# Tuning a minibinder against a polyhydroxyalkanoic acid system protein

The target, a polyhydroxyalkanoic acid system protein from Bdellovibrionota, has this sequence: MPAYSRRVEVPGKSSEELYQVVSSDIDRMLAKSSIGNFKIDRDPVRKEVRVSSSMFSATLLCQNGVLSLDGKLSLLAAPFRSKIDEGIDRWLQRHFQGIKKA

The 83-residue minibinder starts as: SRRRLRSVRERLRAEAERTGSPGLFRVVRLAREVLEGPSEEAIRRTFAAIMATMPYVDDPVIRQILYDLKDVLNLMFNELRAQ

Predicted structure:
Amino acid sequence: MPAYSRRVEVPGKSSEELYQVVSSDIDRMLAKSSIGNFKIDRDPVRKEVRVSSSMFSATLLCQNGVLSLDGKLSLLAAPFRSKIDEGIDRWLQRHFQGIKKA
Amino acid sequence: SRRRLRSVRERLRAEAERTGSPGLFRVVRLAREVLEGPSEEAIRRTFAAIMATMPYVDDPVIRQILYDLKDVLNLMFNELRAQ
């Protein structure tokens, strides 16, 4: 399974602030995607959002000043990794202006 | 998985006929090729056609059918590789 990983520094934002943004907008972002059917599992105690589908699955962990995304692509979806990257970049820039990917 | 693919393809064909969409007809045709001879390449071609068409589909009913089609294609792809 091809791994997919992103780490985004968001100085000055708490884990709760990051979680509220991620948790509140994830449905809209996924509904507009070309990826497919998703199940979303929200854990407000751990500040974690889990997304699962046949094509892509990921855990988004919100920590003070840091948003971490760790996931997997299916073999069939792997050729579209760059398109997935572009979607995630646009989503992050929409909410966290000035963020540059690492 | 072949029965599921056939069912989802028929749902998509009905929408392609209703709308006249060339992109949907192309996906329907490629999915038939998978049913006639399942292979990794046939599945990849059909999946790519779905990905190419999806940005131009606004109808949520059609989008859901395309999502379901990607799911069954992924299942069939994994089944073929497990052999």
């Amino acid at each position: 399974m091809p791994a997919y990983s992103r780490r985004v520094e968001v100085p000055g934002k708490s884990s709760e602030e990051l979680y509220q943004v991620v948790s509140s907008d994830i449905d809209r972002m996924l509904a507009k995607s070309s990826i497919g059917n998703f199940k979303i599992d929200r854990d407000p105690v751990r500040k974690e959002v889990r997304v699962s589908s046949s094509m892509f699955s990921a855990t988004l962990l919100c920590q003070n000043g840091v948003l971490s995304l760790d996931g997997k692509l299916s073999l069939l979806a792997a050729p579209f990794r760059s398109k997935i990257d572009e979607g995630i970049d646009r989503w992050l820039q929409r909410h966290f202006q000035g963020i540059k990917k690492a | 998985s072949r029965r599921r693919l056939r069912s989802v393809r028929e749902r998509l064909r009905a929408e392609a006929e209703r709308t006249g969409s060339p992109g949907l007809f192309r996906v329907v045709r490629l999915a038939r090729e998978v049913l006639e001879g399942p292979s990794e390449e046939a599945i990849r071609r059909t999946f790519a056609a779905i990905m190419a068409t999806m940005p131009y589909v606004d109808d949520p009913v059609i989008r859901q059918i395309l999502y379901d089609l990607k799911d069954v294609l992924n299942l069939m792809f994994n089944e073929l590789r497990a052999q």

The site has two chemical characters. A target loop running from Ser33 to Asn37 offers hydrogen bonds, many through its backbone, while Met55, Leu75, Leu76 and Phe80 form a hydrophobic surface. The binder meets both with helices 3 and 4.

All structures and effects on binding here are computed, and none has been tested experimentally. Each step makes substitutions in the incumbent, the best design so far.

## 1. R44M+N74Y

Binder Arg44 grazes target Leu75, Leu76 and Pro79, while Asn74 hydrogen-bonds to target Ser54 and Ser74 and touches Met55. Is predicted binding better after R44M+N74Y, or not?

Not. It's far worse, with no reliable bound arrangement. Tyrosine may be too bulky for asparagine's polar niche, though either substitution could be responsible.

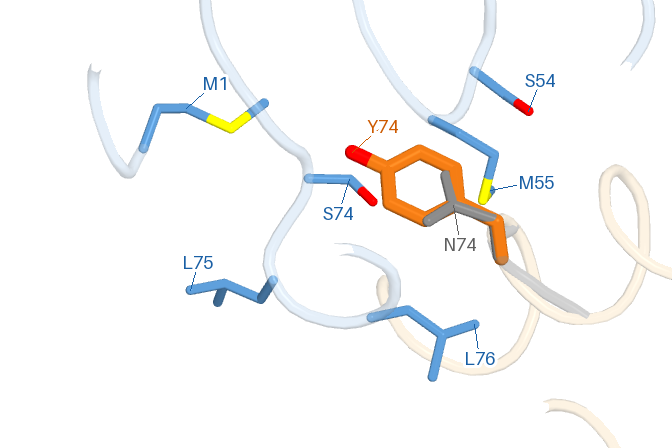
N74Y overlaid on the incumbent's pose, with the old side chain gray, the new one orange, and target residues including Ser54, Met55 and Ser74 blue. Dashes in these pictures mark polar contacts in a single prediction; the text counts only contacts that most of the models share.

## 2. I43E+L73F

Binder Ile43 rests against target Leu76, which Leu73 just reaches. Is modeled binding worse or better with I43E+L73F?

Much worse, and the binder cannot be placed with confidence. A charge beside leucine is plausibly costly, and phenylalanine could add crowding.

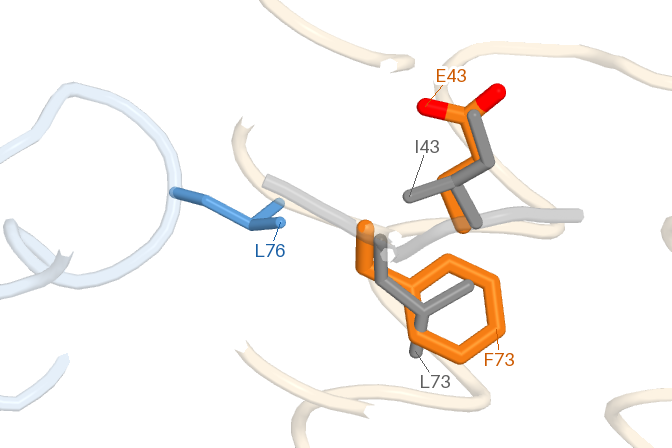
I43E+L73F beside target Leu76.

## 3. Q64R

Binder Gln64 hydrogen-bonds to target Asn37. Does Q64R bring about stronger binding than the incumbent's?

No, predicted binding weakens. Arginine only brushes Asn37, binder Asp68 and Asp71 lose their bonds to it, and binder Asn74 releases target Ser74. These polar contacts seem to depend on one another.

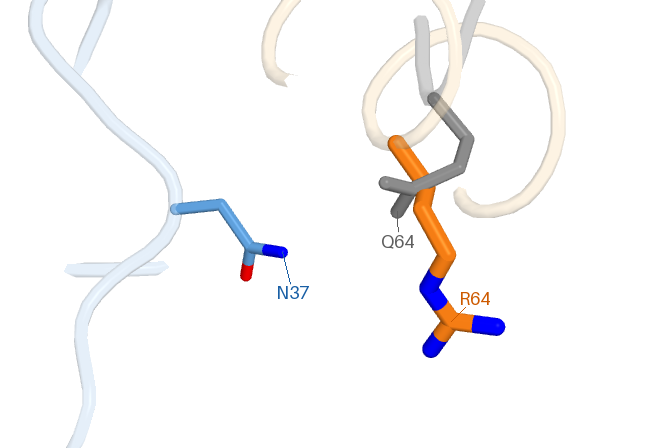
Q64R beside target Asn37.

## 4. M54D+F77W

Binder Met54 lies against target Ser34, and Phe77 against target Leu76. Does M54D+F77W make the binder stick better?

No, it is predicted to bind far worse, and no convincing complex emerges. Burying aspartate or fitting in tryptophan's larger ring could each be the difficulty.

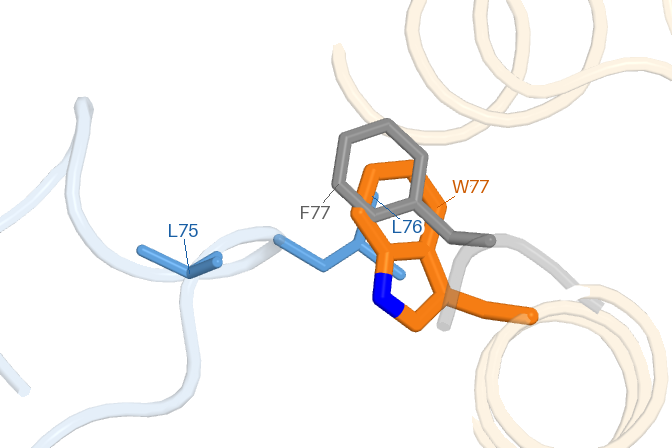
F77W near target Leu75 and Leu76.

## 5. Y67I

Binder Tyr67, on helix 4, hydrogen-bonds to the target's Ser33 backbone and covers Ser34 and Gly36. Does Y67I weaken or strengthen the modeled association?

It weakens it. Isoleucine retains only the Gly36 contact, so it may still occupy space beside the loop while offering less in return.

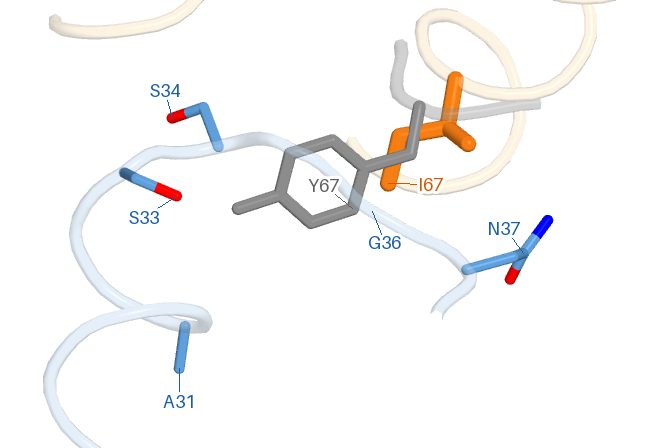
Y67I beside target Ser33, Ser34 and Gly36.

## 6. Y67G

Binder Tyr67 therefore still sits against target Ser33, Ser34 and Gly36. Is predicted binding better after Y67G, or not?

Better, yes, and Y67G is carried forward. Glycine hardly meets the loop, but binder Arg63 gains a bond to the target's Ala31 backbone, and binder Met51 reaches target Met55. Removing the side chain altogether may let the partners settle in a way that tyrosine and isoleucine prevent.

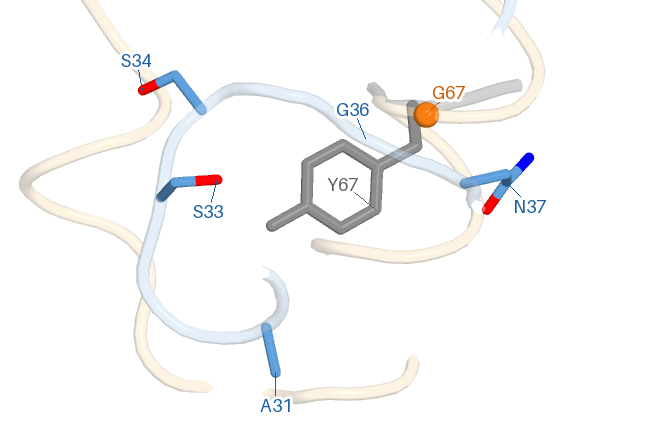
Y67G beside target Ala31, Gly36 and Asn37.

## 7. F47L+R63Q

Binder Phe47 contacts target Leu76 and Phe80, and Arg63 bonds to the target backbone at Ala31 and Ser33. Is computed binding worse or better with F47L+R63Q?

Far worse, leaving no dependable pose. Glutamine may be too short to replace arginine's bonds, though leucine's effect cannot be separated.

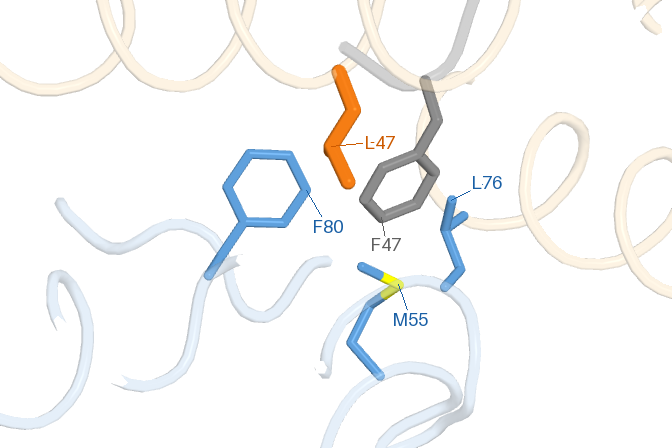
F47L among target Met55, Leu76 and Phe80.

## 8. K70H

Binder Lys70 bonds to the target's Ser34 backbone and leans on Met55. Does K70H produce stronger binding than the incumbent's?

No, binding is expected to weaken. Histidine contacts target Ser54 and Met55 and bonds to Ser74 instead of Ser34, while binder Arg63 trades target Ser33 for Ser34. The new contacts apparently cannot replace this position's link to the loop.

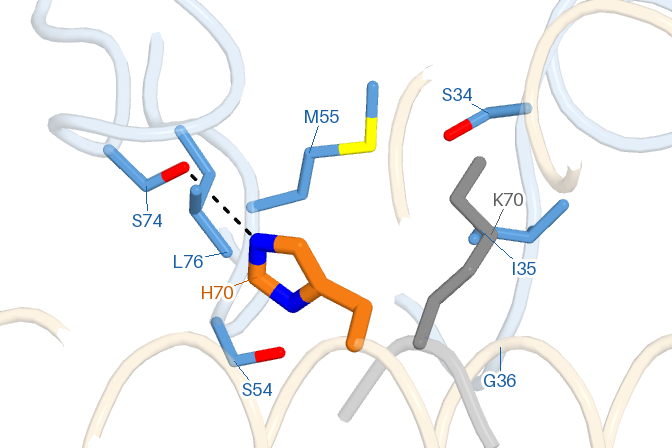
K70H among target Ser34, Ser54, Met55 and Ser74.

## 9. F25L

Binder Phe25, on helix 2, makes no lasting target contact. Does F25L help the binder stick?

No, predicted binding stays roughly where it was, and the incumbent stands. Leucine also stays clear of the target, which probably explains why.

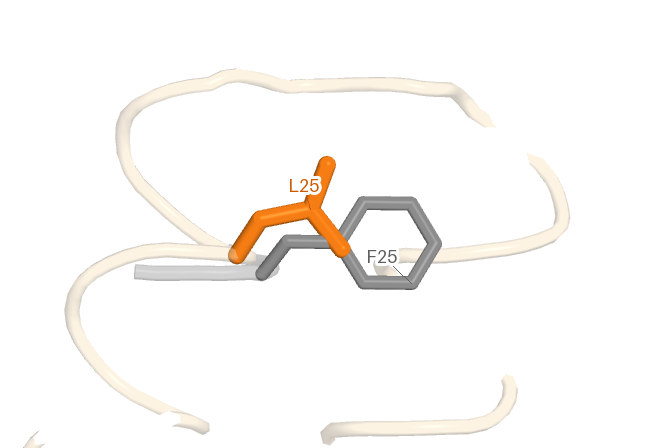
F25L, with no target residue near enough to draw.

## 10. A48D+K70R

Binder Ala48 lightly touches target Phe80, while Lys70 engages target Ser34 and Met55. Does A48D+K70R weaken or strengthen the predicted association?

It weakens it greatly. Arginine preserves lysine's contacts and aspartate still skims Phe80, but binder Met51 loses target Ser34 and Arg63 loses target Ala31. A carboxylate beside an aromatic ring is a reasonable suspect, though it is not tested alone.

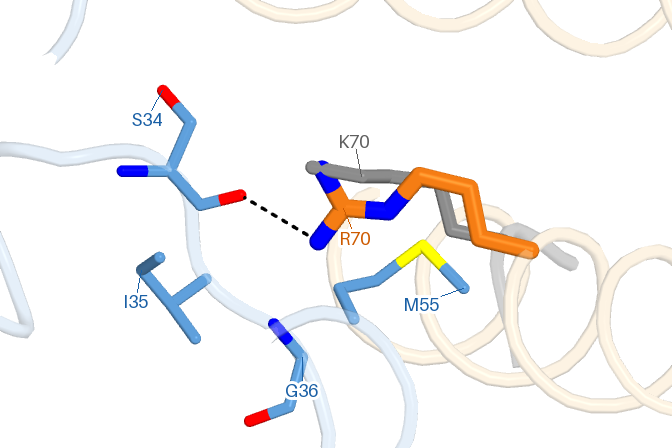
K70R near target Ser34 and Met55.

## 11. L73V+R81N

Binder Leu73 grazes target Leu76, and Arg81 lies against target Leu75. Is modeled binding better after L73V+R81N, or not?

It's worse. Valine keeps the glancing contact, but asparagine has no steady partner. Arginine's long side chain may be useful for covering Leu75, although valine could share the blame.

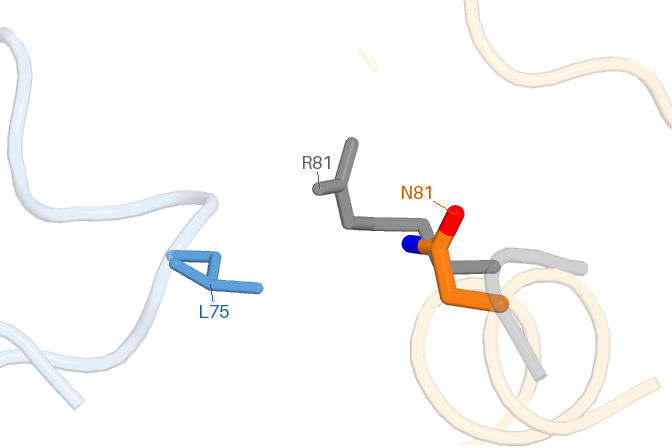
R81N beside target Leu75.

## 12. F47R+L73I

Binder Phe47 sits against target Leu76 and Phe80, with binder Leu73 at the fringe of that patch. Is predicted binding worse or better with F47R+L73I?

Much worse, with no trustworthy placement. Leucine to isoleucine is conservative, so a charge in the hydrophobic patch seems the likelier cause.

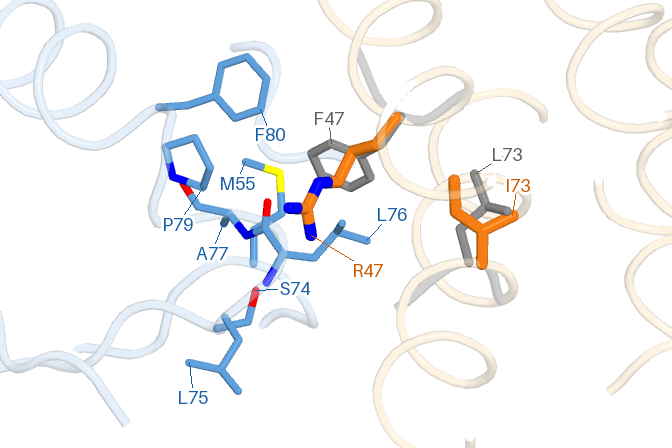
F47R+L73I overlaid on the incumbent's pose, near target Met55, Leu76 and Phe80.

## 13. E40K+K70Q

Binder Glu40 has no stable target contact, while Lys70 meets target Ser34 and Met55. Does E40K+K70Q bring about stronger binding than the incumbent's?

Yes, stronger binding is predicted, and both substitutions are kept. Gln70 bonds to the target backbone at Ser34 and Gly36, and binder Met51 and Pro55 make new contacts with Ser34. An amide can both donate and accept hydrogen bonds, which may suit this loop. Lys40 finds no steady partner, but an indirect contribution remains possible.

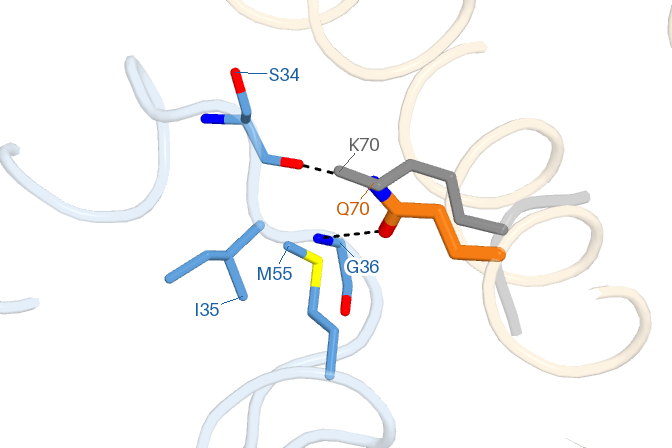
K70Q near target Ser34, Gly36 and Met55.

## 14. R63Q+N74D

Binder Arg63 now bonds to the target backbone at Leu30, Ala31 and Ser33, and Asn74 bonds to target Ser74. Does R63Q+N74D make the binder stick better?

No, computed binding is far worse, and the pose becomes uncertain. Both pairs containing R63Q fare this way, which casts suspicion on it, though the new charge at 74 could also hurt.

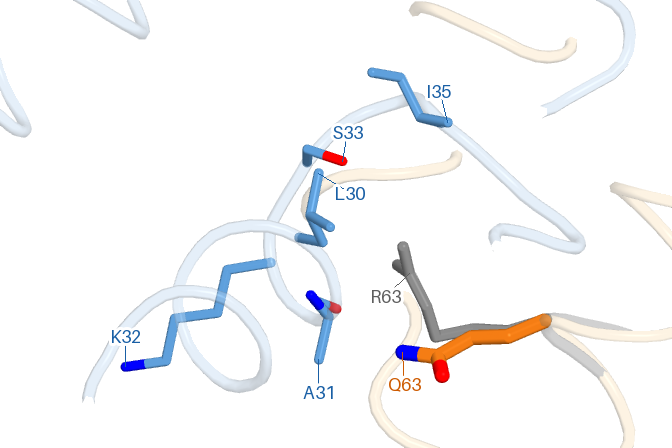
R63Q overlaid on the incumbent's pose, near target Leu30, Ala31 and Ser33.

## 15. F47A+I50V

Binder Phe47 now touches target Met55, Leu76, Ala77 and Phe80, while Ile50 makes no consistent contact. Does F47A+I50V weaken or strengthen the modeled association?

It strengthens it, and both join the incumbent. Alanine still contacts Leu76 and Phe80. Binder Arg44 gains a bond to the target's Leu75 backbone and rests on Pro79, while binder Met54 reaches target Ile35. Less bulk may let helix 3 seat more closely, though the credit belongs to the pair.

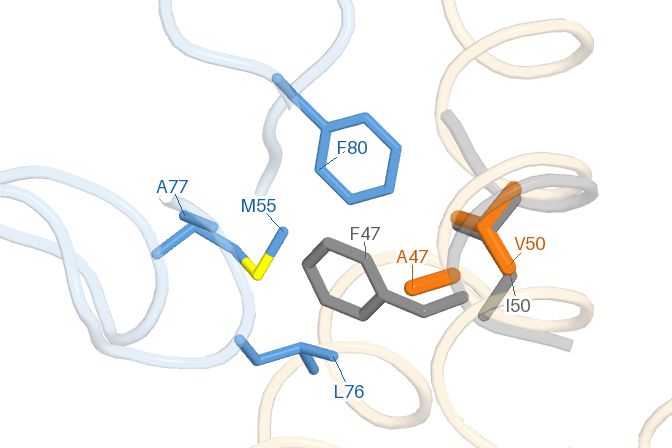
F47A+I50V near target Met55, Leu76, Ala77 and Phe80.

## 16. R44N

Binder Arg44 now holds target Leu75 and Pro79. Is predicted binding better after R44N, or not?

Not. It's worse. Asparagine merely brushes target Leu76, binder Ala47 loses target Phe80, and binder Met54 loses target Ile35. Arginine's reach appears to help keep helix 3 seated.

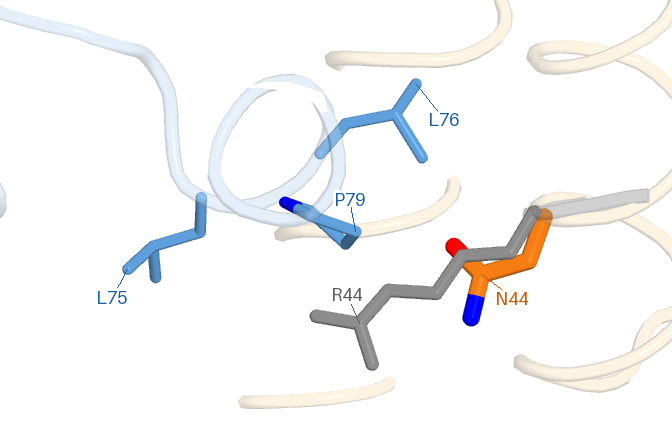
R44N near target Leu75, Leu76 and Pro79.

## 17. A47F+G67I

Binder Ala47 contacts target Leu76 and Phe80, and Gly67 bonds through its backbone to target Asn37. Is computed binding worse or better with A47F+G67I?

Far worse. Phenylalanine adds target Met55 and isoleucine presses against target Gly36 and Asn37, but binder Met51, Met54 and Pro55 each lose a contact. The larger side chains may be propping the partners apart.

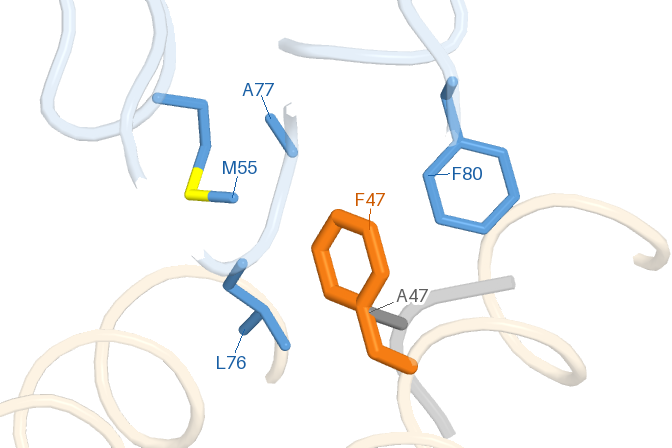
A47F among target Met55, Leu76 and Phe80.

## 18. R63V

Binder Arg63 bonds to the backbone of target Leu30, Ala31 and Ser33, where a helix gives way to the loop. Does R63V yield stronger binding than the incumbent's?

No, predicted binding weakens sharply. Valine makes no lasting target contact. This substitution isolates Arg63's importance, which probably comes from donating hydrogen bonds to exposed carbonyls at the helix end.

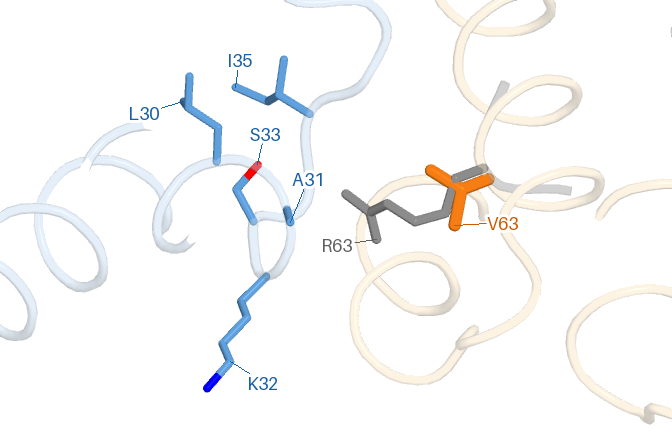
R63V near target Leu30, Ala31 and Ser33.

## 19. A47F+Q70K

Binder Ala47 meets target Leu76 and Phe80, while Gln70 bonds to target Ser34 and Gly36 and touches Met55. Does A47F+Q70K make the binder stick better?

No, modeled binding is much worse. Phenylalanine regains its broader contacts, but lysine lacks the Gly36 bond, and binder Arg44 loses target Leu75 and Pro79. Binder Lys40 and Val50 remain, suggesting that they alone do not account for the earlier gains.

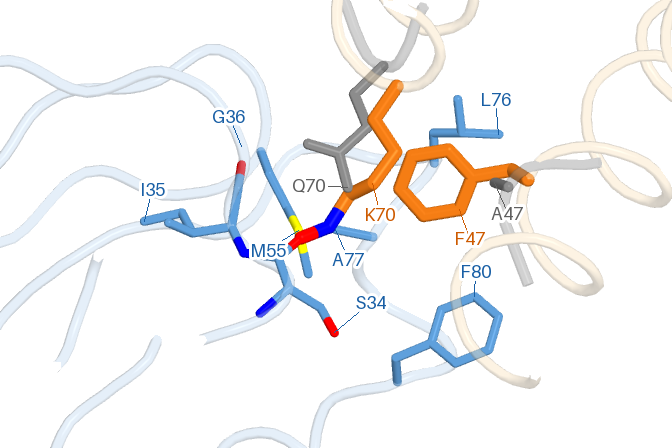
A47F+Q70K near target Ser34, Gly36, Leu76 and Phe80.

## What this target wants

The best design is the incumbent from step 15. It carries E40K+F47A+I50V+Y67G+K70Q, has a confidently modeled interface, and is predicted to bind far better than the start.

Its sequence is: SRRRLRSVRERLRAEAERTGSPGLFRVVRLAREVLEGPSKEAIRRTAAAVMATMPYVDDPVIRQILGDLQDVLNLMFNELRAQ

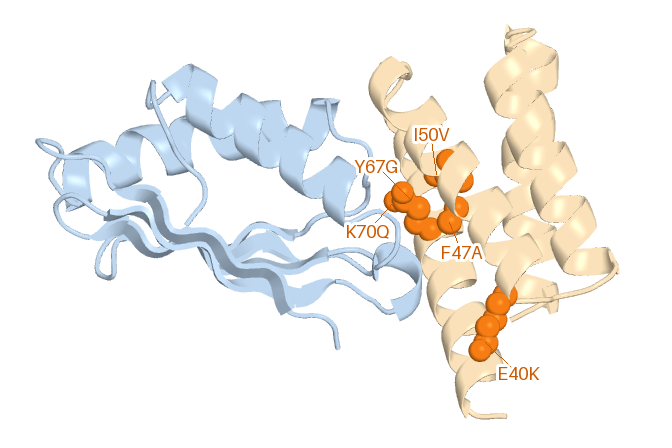
The final complex, with the target pale blue, the binder pale orange, and side chains that differ from the start as orange spheres.

Along the target's Leu30 to Asn37 stretch, the predictions favor hydrogen bonding: arginine at binder position 63 for the helix end and, less certainly, glutamine at 70 for the loop backbone. They also favor keeping binder Gln64, apparently in support of Asp68, Asp71 and Asn74, which between them bond to target Asn37, Ser54 and Ser74.

Over the hydrophobic surface, the favored design places nonpolar Ile43, Ala47, Ala48, Met51 and Phe77, with the long side chains of Arg44 and Arg81 reaching target Leu75. Glycine is preferred at binder position 67, and probably alanine at 47, seemingly because giving up local contacts lets other residues engage.

The predictions argue against shortening binder Arg44 or Arg63, or using arginine at 64, isoleucine at 67 or histidine at 70. Paired substitutions also caution against charges at binder positions 43, 47, 48 and 54, and bulkier aromatic residues at 73, 74 and 77.